# Reading a nanobody interface, mutation by mutation

The target is a KANL3/Tex30 alpha/beta hydrolase-like domain-containing protein from Candidatus Woesebacteria, and the binder is a nanobody. All structures and binding verdicts here come from computation, with no experimental measurement behind them.

Target sequence: MNLILLGGNGVDNKDWIEEIELILKPYFKSTQIQYYDHWKSGTELINLNKEVDKLIKNINLKAKYIIFAKSVGSLVATKAIFDEKILPIKCFFVGVPVHWAYKHNFDINKWFKNLKVPLTIIQHTNDPITSAKELKIFLKAEGVINYNLVEWPGNDHFYKELDRIKTFVINTAK

Starting nanobody: QVQLQESGGGLVQPGGSLRLSCAASGTTSGVLLTGWYRQAPGKERELVASINWRGKPRYAESVEGRFTISRDNVKNTLYLQMNSLKPEDTAMYYCRDSSYLSWGQGTQVTVSS

Structure prediction before any mutation:
């Protein structure tokens, strides 16, 4: 099974996704991080369309793959699926950033609408960007039914529980 | 919900130094200061330096070796020590927090002879 890893917007998420890849690498046939252009150029905001186009060029679409996405990485994944450019076996999302997407005029409602790909989502109860409760309401409103929302106690958007995330991903990727 | 206040900017000659500060207030539970950005006239806001949740710093290539980011988690304050300043460092400087929902008003840095 190939694993595609998508980090969040800020360059601090580059470090986070690299740590996750390191601990997951032994359990997958291959692992691949998408390194966003704005992490190198230093501009503040992801170019979502450009990153979706880059993703399609850089992955083996004929192989079976799982997507693991932190925060804004879930927008890259869901837009790519919505555009019918990728079809992962399943997605793992950590900290889905509904209000951040709204603030930056990303059409997250459109990309999640009637999403069929199996989702597992880890969300802190009081994530300051989007609470677990708000996320459940969002998923229901957008007609997403093939999901498992895993609520963990917490009030941050970092998701420092790297070993717990690893164990959870390994046990549910089977 | 988080309010950010930048300070320490000013007018300085090339080769000079400044120390920027950022204080976070309001609802700061679960929030950590993550970095400094800058915006020059007619340009996009760009990352200057970041510091991750483990305290590891990263720098834009244009400032590496001249600028130092640090964070005091007890005071909930972020700092940017800027040495060997150049005219191209002239910009409005902004700090950022881990919610990524707020910007402060910024602090102006002007490097001019």
């Amino acid at each position: 099974m190939n694993l595609i890893l998508l980090g969040g917007n800020g360059v601090d998420n580059k470090d986070w996704i690299e740590e996750i890849e390191l601990i997951l690498k032994p359990y997958f046939k291959s692992t691949q991080i998408q390194y966003y252009d704005h992490w190198k150029s230093g501009t503040e905001l992801i170019n979502l369309n450009k990153e979706v186009d880059k993703l399609i060029k850089n992955i083996n679409l004929k192989a079976k793959y799982i997507i693991f996405a932190k925060s804004v990485g879930s927008l890259v994944a869901t837009k790519a699926i919505f555009d019918e450019k990728i079809l992962p076996i399943k997605c793992f999302f950590v900290g889905v950033p509904v209000h951040w997407a709204y603030k930056h005029n990303f059409d997250i409602n459109k990309w999640f609408k009637n999403l069929k790909v199996p989702l597992t989502i880890i969300q802190h109860t009081n994530d300051p960007i989007t609470s677990a409760k708000e996320l459940k309401i969002f998923l229901k409103a957008e007609g997403v039914i093939n999901y498992n929302l895993v609520e963990w106690p917490g009030n941050d958007h970092f998701y420092k529980e790297l070993d717990r995330i690893k164990t959870f991903v390994i046990n549910t990727a089977k | 919900q988080v309010q950010l206040q930048e300070s320490g900017g000013g007018l300085v000659q090339p080769g000079g130094s400044l120390r920027l500060s950022c204080a976070a207030s309001g609802t700061t539970s679960g929030v950590l200061l993550t970095g400094w950005y800058r915006q020059a006239p007619g340009k996009e806001r760009e990352l200057v330096a970041s510091i991750n949740w483990r305290g590891k710093p990263r720098y834009a290539e244009s400032v590496e070796g001249r600028f130092t980011i640090s964070r005091d988690n007890v005071k909930n304050t972020l700092y940017l020590q800027m040495n060997s300043l150049k005219p191209e460092d002239t910009a409005m400087y902004y700090c950022r927090d881990s919610s990524y929902l707020s910007w402060g008003q910024g602090t102006q840095v002007t490097v001019s002879s």

Residues are numbered sequentially along each chain, without an antibody numbering scheme.

The target's site includes a helical stretch bearing acidic Asp12, Asp15 and Glu19, a loop around Glu44, and a largely nonpolar surface formed by Trp100, Pro128, Ile129 and Phe158. Initially, the nanobody's CDR2 faces Asp15 and Glu19, its CDR3 reaches the target's Trp100 and Phe158, and its framework meets the Glu44 loop. Each trial mutates the best design so far, the incumbent, and is compared with it.

## Trial 1: L101R

With L101R in CDR3, predicted affinity falls. The arginine keeps a backbone hydrogen bond to the target's Lys103 and adds a bond to the Pro128 backbone, but gives up leucine's contact with the target's Trp100. The nanobody's Tyr100 now leans on that ring and loses its bond to the target's Asp12. A long, charged side chain seems a poor substitute beside this aromatic surface.

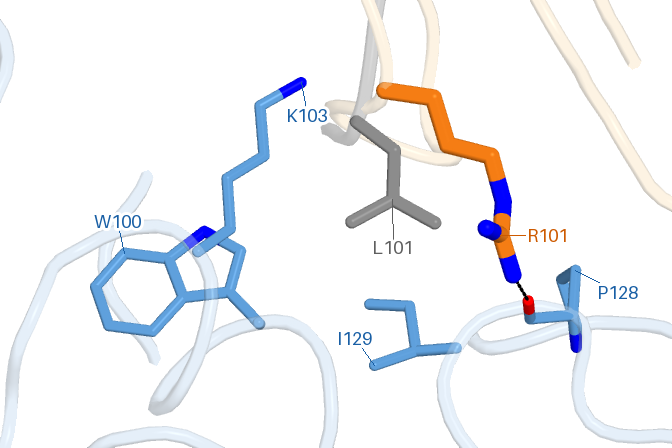
L101R near the target's Trp100, Lys103 and Pro128, with the old side chain gray, the new one orange and target residues blue. Each close-up shows one of several predicted models, with close polar atoms joined by dashes; some don't hold up in repeat predictions, and the text doesn't count them.

## Trial 2: Y100A and L101H

Pairing Y100A with L101H leaves predicted affinity about level. Alanine cannot make tyrosine's hydrogen bond to the target's Asp12, and histidine trades the target's Trp100 for Ile129. The nanobody's Trp53 also leaves the target's Phe158. The tyrosine appears dispensable, unless the histidine masks its loss. The starting design stays.

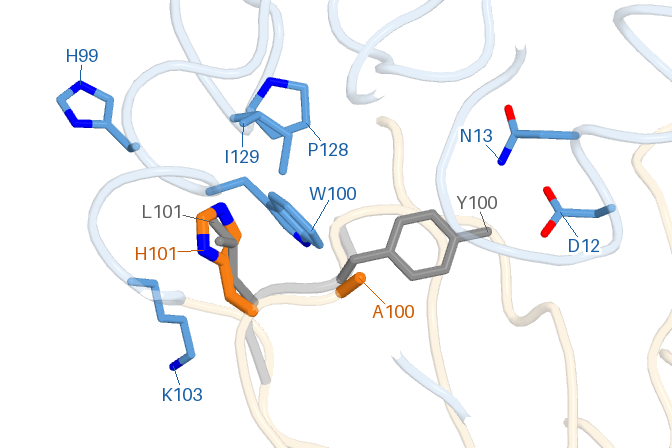
Y100A and L101H with the target's Asp12, Trp100, Lys103 and Ile129.

## Trial 3: R54P and S99L

Predicted affinity falls with R54P in CDR2 and S99L in CDR3. Leu99 settles against the target's Pro128 and Ile129, where serine only brushed Ile129, and its backbone bonds to the target's Trp100. Proline, however, removes Arg54's salt bridge to the target's Glu19. That lost charge pair may outweigh the new packing, though neither mutation is tested alone.

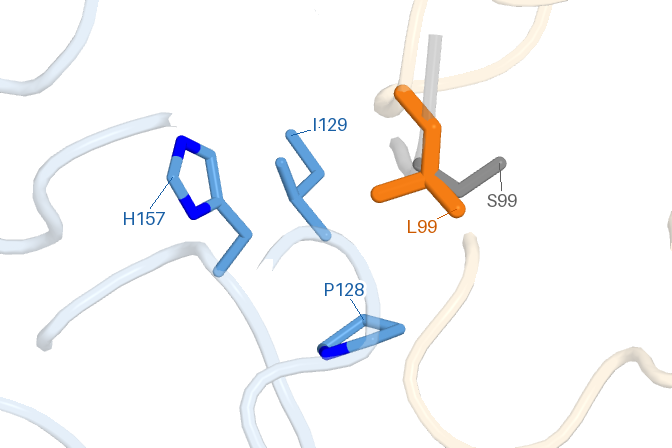
S99L beside the target's Pro128, Ile129 and His157.

## Trial 4: S29T

S29T in CDR1 makes little difference to predicted affinity. Serine's hydrogen bond to the target's Asn155 becomes a packing contact from threonine, apparently an even exchange. The incumbent keeps serine.

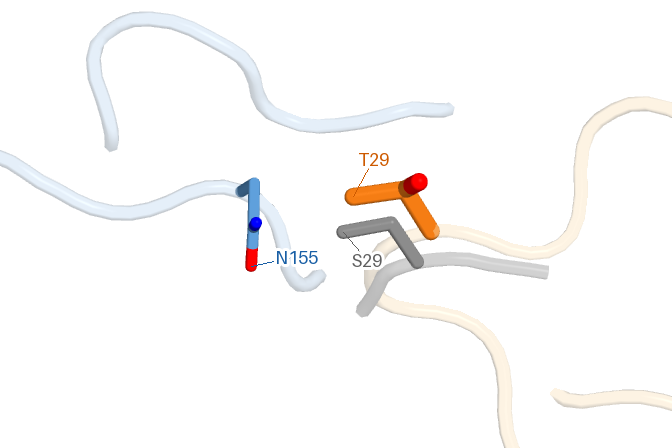
S29T next to the target's Asn155.

## Trial 5: S99T and Y100T

With S99T and Y100T in CDR3, predicted affinity rises, and both enter the incumbent. Thr99 rests against the target's Pro128, while Thr100 hydrogen-bonds to the target's Trp100 instead of Asp12. Threonine offers both a methyl and a hydroxyl, which may suit a nonpolar surface with polar edges. The credit belongs to the pair.

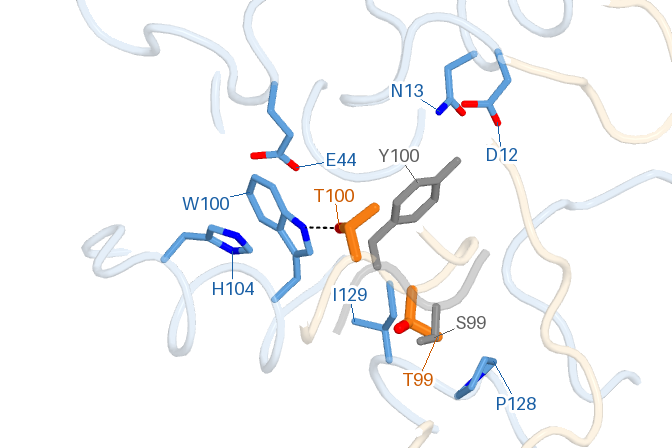
S99T and Y100T among the target's Asp12, Trp100, Pro128 and Ile129.

## Trial 6: L32I

Predicted affinity holds steady with L32I in CDR1. Both isomers lie against the target's Phe158, so this hydrophobic contact seems to tolerate either branching pattern. Leucine stays.

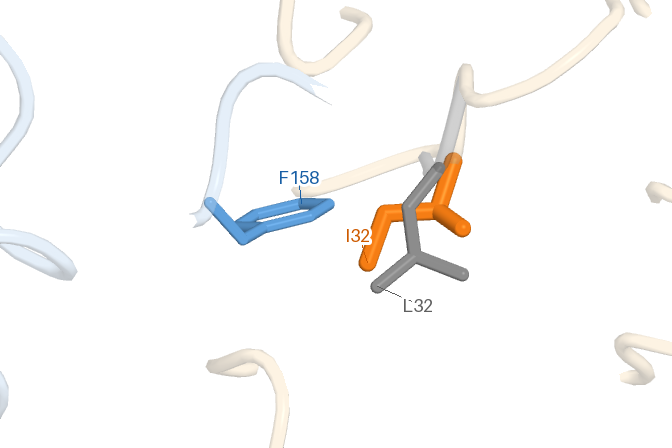
L32I beside the target's Phe158.

## Trial 7: S29T and R96N

Combining S29T with R96N in CDR3 leaves predicted affinity essentially unchanged. Thr29 again swaps a hydrogen bond for packing at the target's Asn155. Asn96 loses arginine's salt bridge to the target's Glu44 and finds no lasting partner. Since S29T was neutral alone, that bridge probably contributes little. Neither mutation is kept.

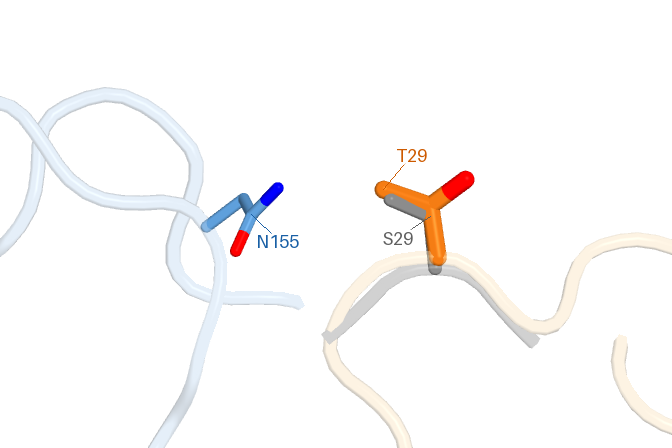
S29T with the target's Asn155.

## Trial 8: R58K

R58K in CDR2 sends predicted affinity down sharply. Arginine forms a salt bridge with the target's Asp15 despite sitting near positively charged Lys14. The lysine variant cannot be placed reliably on the target, so its contacts are unknown. Charge alone appears insufficient here, and arginine's reach or broad, hydrogen-bonding tip may matter.

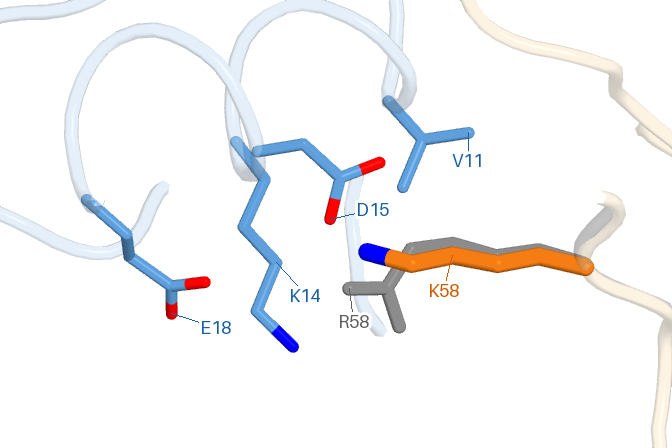
R58K laid onto the earlier design's pose, near the target's Val11, Lys14 and Asp15.

## Trial 9: T99N

Under T99N, predicted affinity stays about the same. Position 99 moves from the target's Pro128 to Asp156 and gains a backbone-to-backbone hydrogen bond with His157. Meanwhile, the nanobody's Lys56 loses its salt bridge to the target's Asp15. Gain and loss may cancel, and threonine remains.

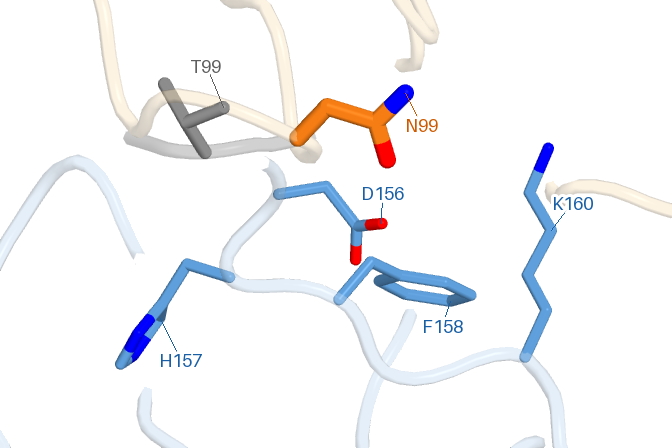
T99N by the target's Asp156 and His157, with the old binder laid onto the new pose.

## Trial 10: T99D and L101G

T99D with L101G makes predicted affinity fall. Asp99 touches the target's His157 in place of Pro128. Gly101 makes a backbone bond to the target's Lys103 but has no side chain to cover the target's Trp100. Lost hydrophobic contact, a looser loop or the added negative charge could each be responsible.

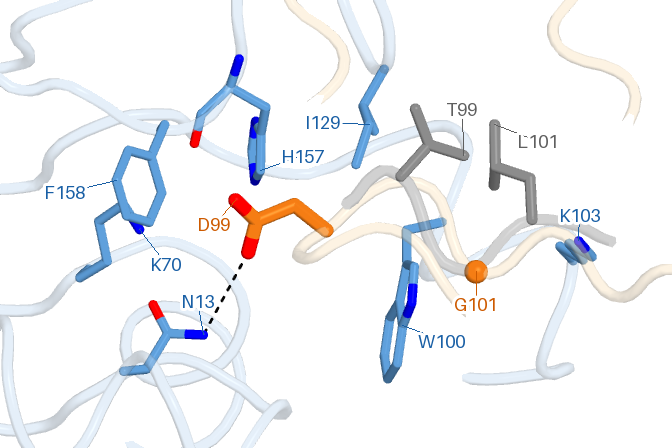
T99D and L101G with the target's Trp100, Lys103 and His157.

## Trial 11: W53V and S98G

Predicted affinity falls steeply with W53V in CDR2 and S98G in CDR3. In the incumbent, Trp53 spans the target's Asp15, Trp16, Glu19, Phe158 and Lys160, and Ser98 also touches Phe158. The variant has no dependable modelled position. Valine is probably too small to replace the indole ring, though glycine may share the blame.

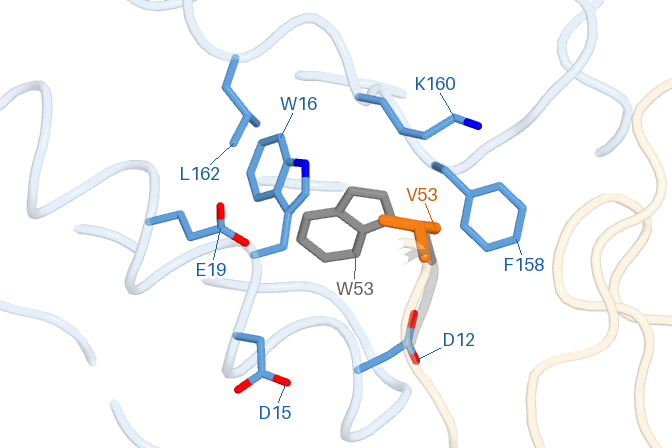
W53V amid the target's Asp15, Trp16, Glu19, Phe158 and Lys160.

## Trial 12: T100L

On mutation T100L, predicted affinity falls. Threonine's hydrogen bond to the target's Trp100 disappears, and leucine merely grazes the target's Asn9, Trp100 and His104. The extra hydrophobic bulk seems to find no snug fit in return.

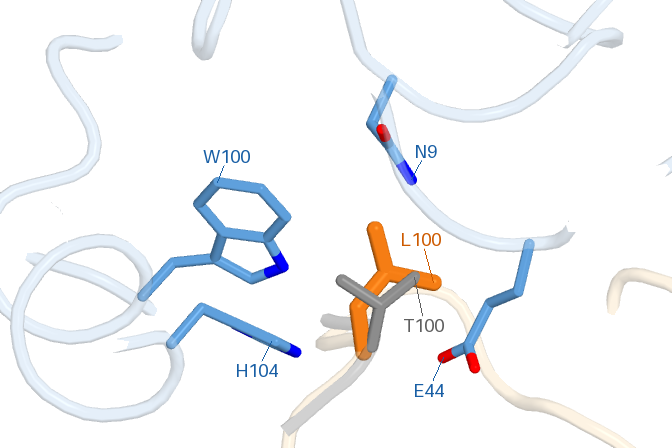
T100L near the target's Asn9, Trp100 and His104.

## Trial 13: T99A

T99A brings a rise in predicted affinity and joins the incumbent. Alanine gives up the target's Pro128 for a backbone-to-backbone hydrogen bond with His157. In the framework, Arg45 gains a similar bond with the target's Glu44, while Tyr37 loses touch with that residue. Asn99 also bonded to His157 without a net gain, so alanine's advantage may lie in allowing the bond with less disturbance elsewhere.

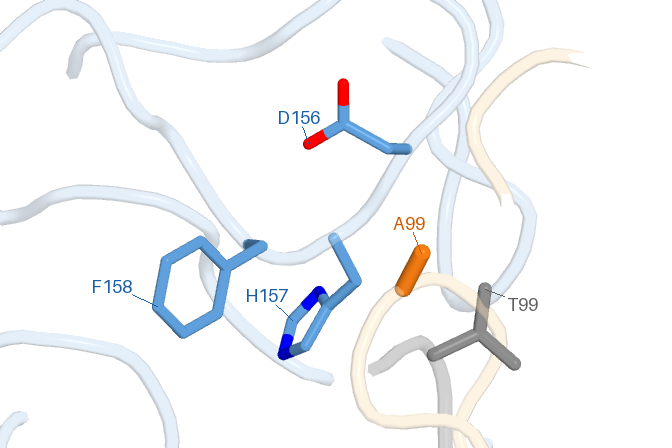
T99A by the target's Asp156, His157 and Phe158, with the old binder laid onto the new pose.

## Trial 14: W53F and S98D

W53F and S98D together produce a large fall in predicted affinity. Phenylalanine retains the target's Trp16, Glu19 and Phe158, losing Asp15 but reaching Leu162. Asp98 replaces serine's hydrogen bond to the target's Asp12 with a close approach of like charges. Repulsion is a plausible cause, but the smaller ring may also cost something.

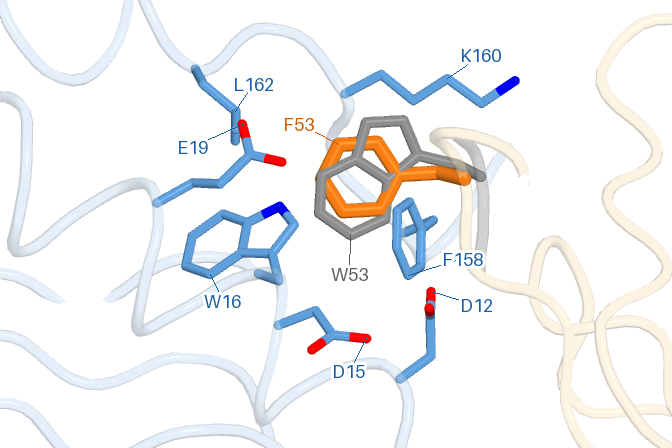
W53F among the target's Trp16, Glu19, Phe158 and Leu162.

## Trial 15: G30N and L101I

Predicted affinity falls with G30N in CDR1 and L101I. Asn30 hydrogen-bonds to the target's Asn155, which glycine only skimmed. Ile101 touches the target's Lys103, abandoning leucine's contacts with Trp100, Ile129 and His157. The nanobody's Arg45 and Ser98 also lose their bonds to the target's Glu44 and Asp12, though other contacts form. Isoleucine's branching near the backbone may fit poorly, but its effect is not isolated.

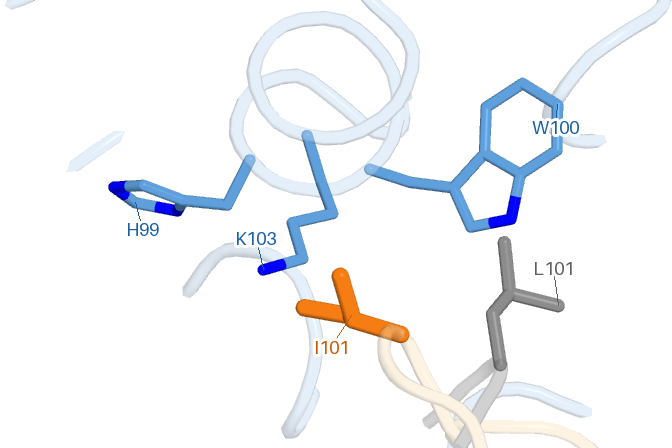
L101I near the target's Trp100 and Lys103, with the old binder laid onto the new pose.

## Trial 16: S29T

On this incumbent, S29T leaves predicted affinity roughly where it was. The hydrogen bond to the target's Asn155 fades to a glancing contact, again suggesting that it matters little. Serine stays.

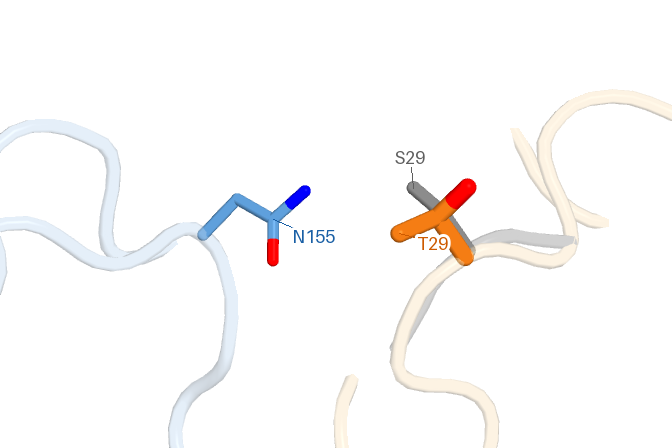
S29T alongside the target's Asn155.

## Trial 17: R58L and T100N

With R58L and T100N, predicted affinity falls. Leu58 lies against the target's Val11 and ends the like-charge encounter with Lys14, but sacrifices the Asp15 salt bridge. Asn100 leaves the target's Pro128 to bond with and rest against Trp100, while the nanobody's Arg45 loses its bonds to the target's Glu44. The result fits a preference for arginine at 58, although either mutation could be responsible.

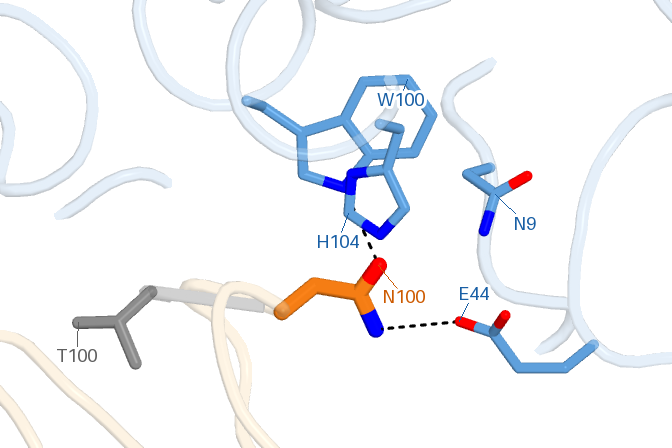
T100N near the target's Asn9, Trp100 and His104, with the old binder laid onto the new pose.

## Trial 18: T28G and P57I

Predicted affinity rises with T28G in CDR1 and P57I in CDR2, and both are kept. Gly28 hardly reaches the target's Asn155, and neither residue at 57 makes a lasting contact, so direct contacts do not explain the gain. Both mutations relax backbone constraints, which may let the loops resettle. The nanobody's Gly30 gains a backbone bond to the target's Asn155, and its Tyr37 returns to the target's Glu44, while Leu47 and Asn52 lose some packing.

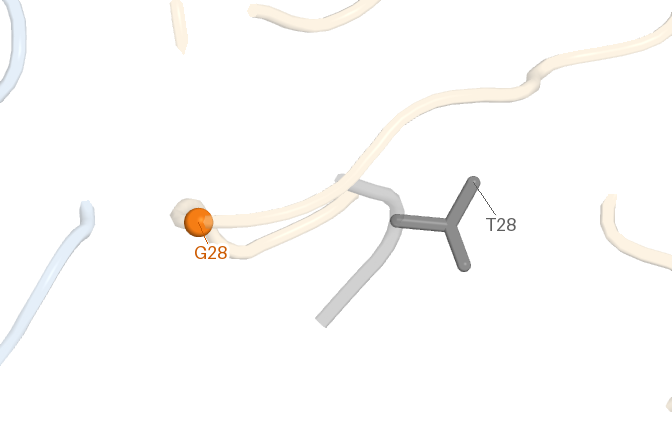
T28G with the old binder laid onto the new pose, and no target residue close enough to draw.

## What this target wants

The best design overall carries T28G, P57I, S99A and Y100T. Its predicted affinity is far above that of the start, and its interface is modelled with confidence.

Final nanobody: QVQLQESGGGLVQPGGSLRLSCAASGTGSGVLLTGWYRQAPGKERELVASINWRGKIRYAESVEGRFTISRDNVKNTLYLQMNSLKPEDTAMYYCRDSATLSWGQGTQVTVSS

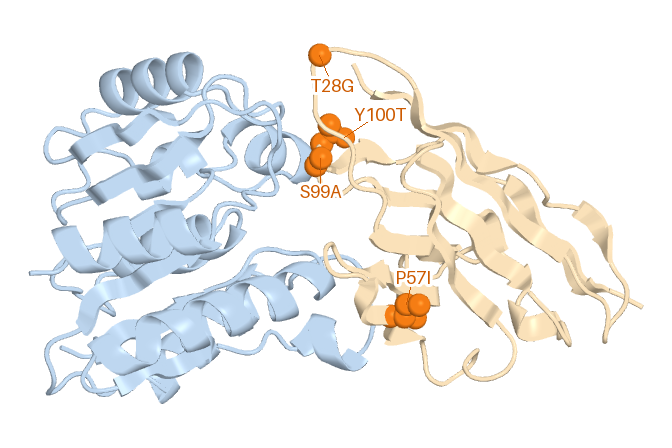
The final complex, with the target pale blue, the nanobody pale orange and side chains that differ from the start as orange spheres.

In CDR2, the predictions favor positive charges facing the target's acidic helix: Arg54 for Glu19, and Lys56 and Arg58 for Asp15. Arg58 has the clearest support, since even lysine cannot stand in for it. A large aromatic at 53 covers the target's Trp16 and Phe158, although replacements for Trp53 were tried only alongside mutations at 98.

In CDR3, they favor small residues followed by a leucine. Ser98 hydrogen-bonds to the target's Asp12, Ala99 pairs its backbone with His157, and Thr100 rests on Pro128. Leu101 then covers the target's Trp100, Ile129 and His157.

Around these, the nanobody's Tyr37, Arg45, Leu47 and Trp103 hold the target's Val11 and Glu44 loop. In CDR1, Gly30 bonds to the target's Asn155, either leucine or isoleucine at 32 suits Phe158, and position 29 accepts serine or threonine.

The predictions argue against lysine at 58, leucine at 100 and arginine at 101. On the weaker evidence of paired mutations, they also discourage shrinking Trp53, removing Arg54, putting glycine or isoleucine at 101, and placing an acid at 98 beside the target's Asp12.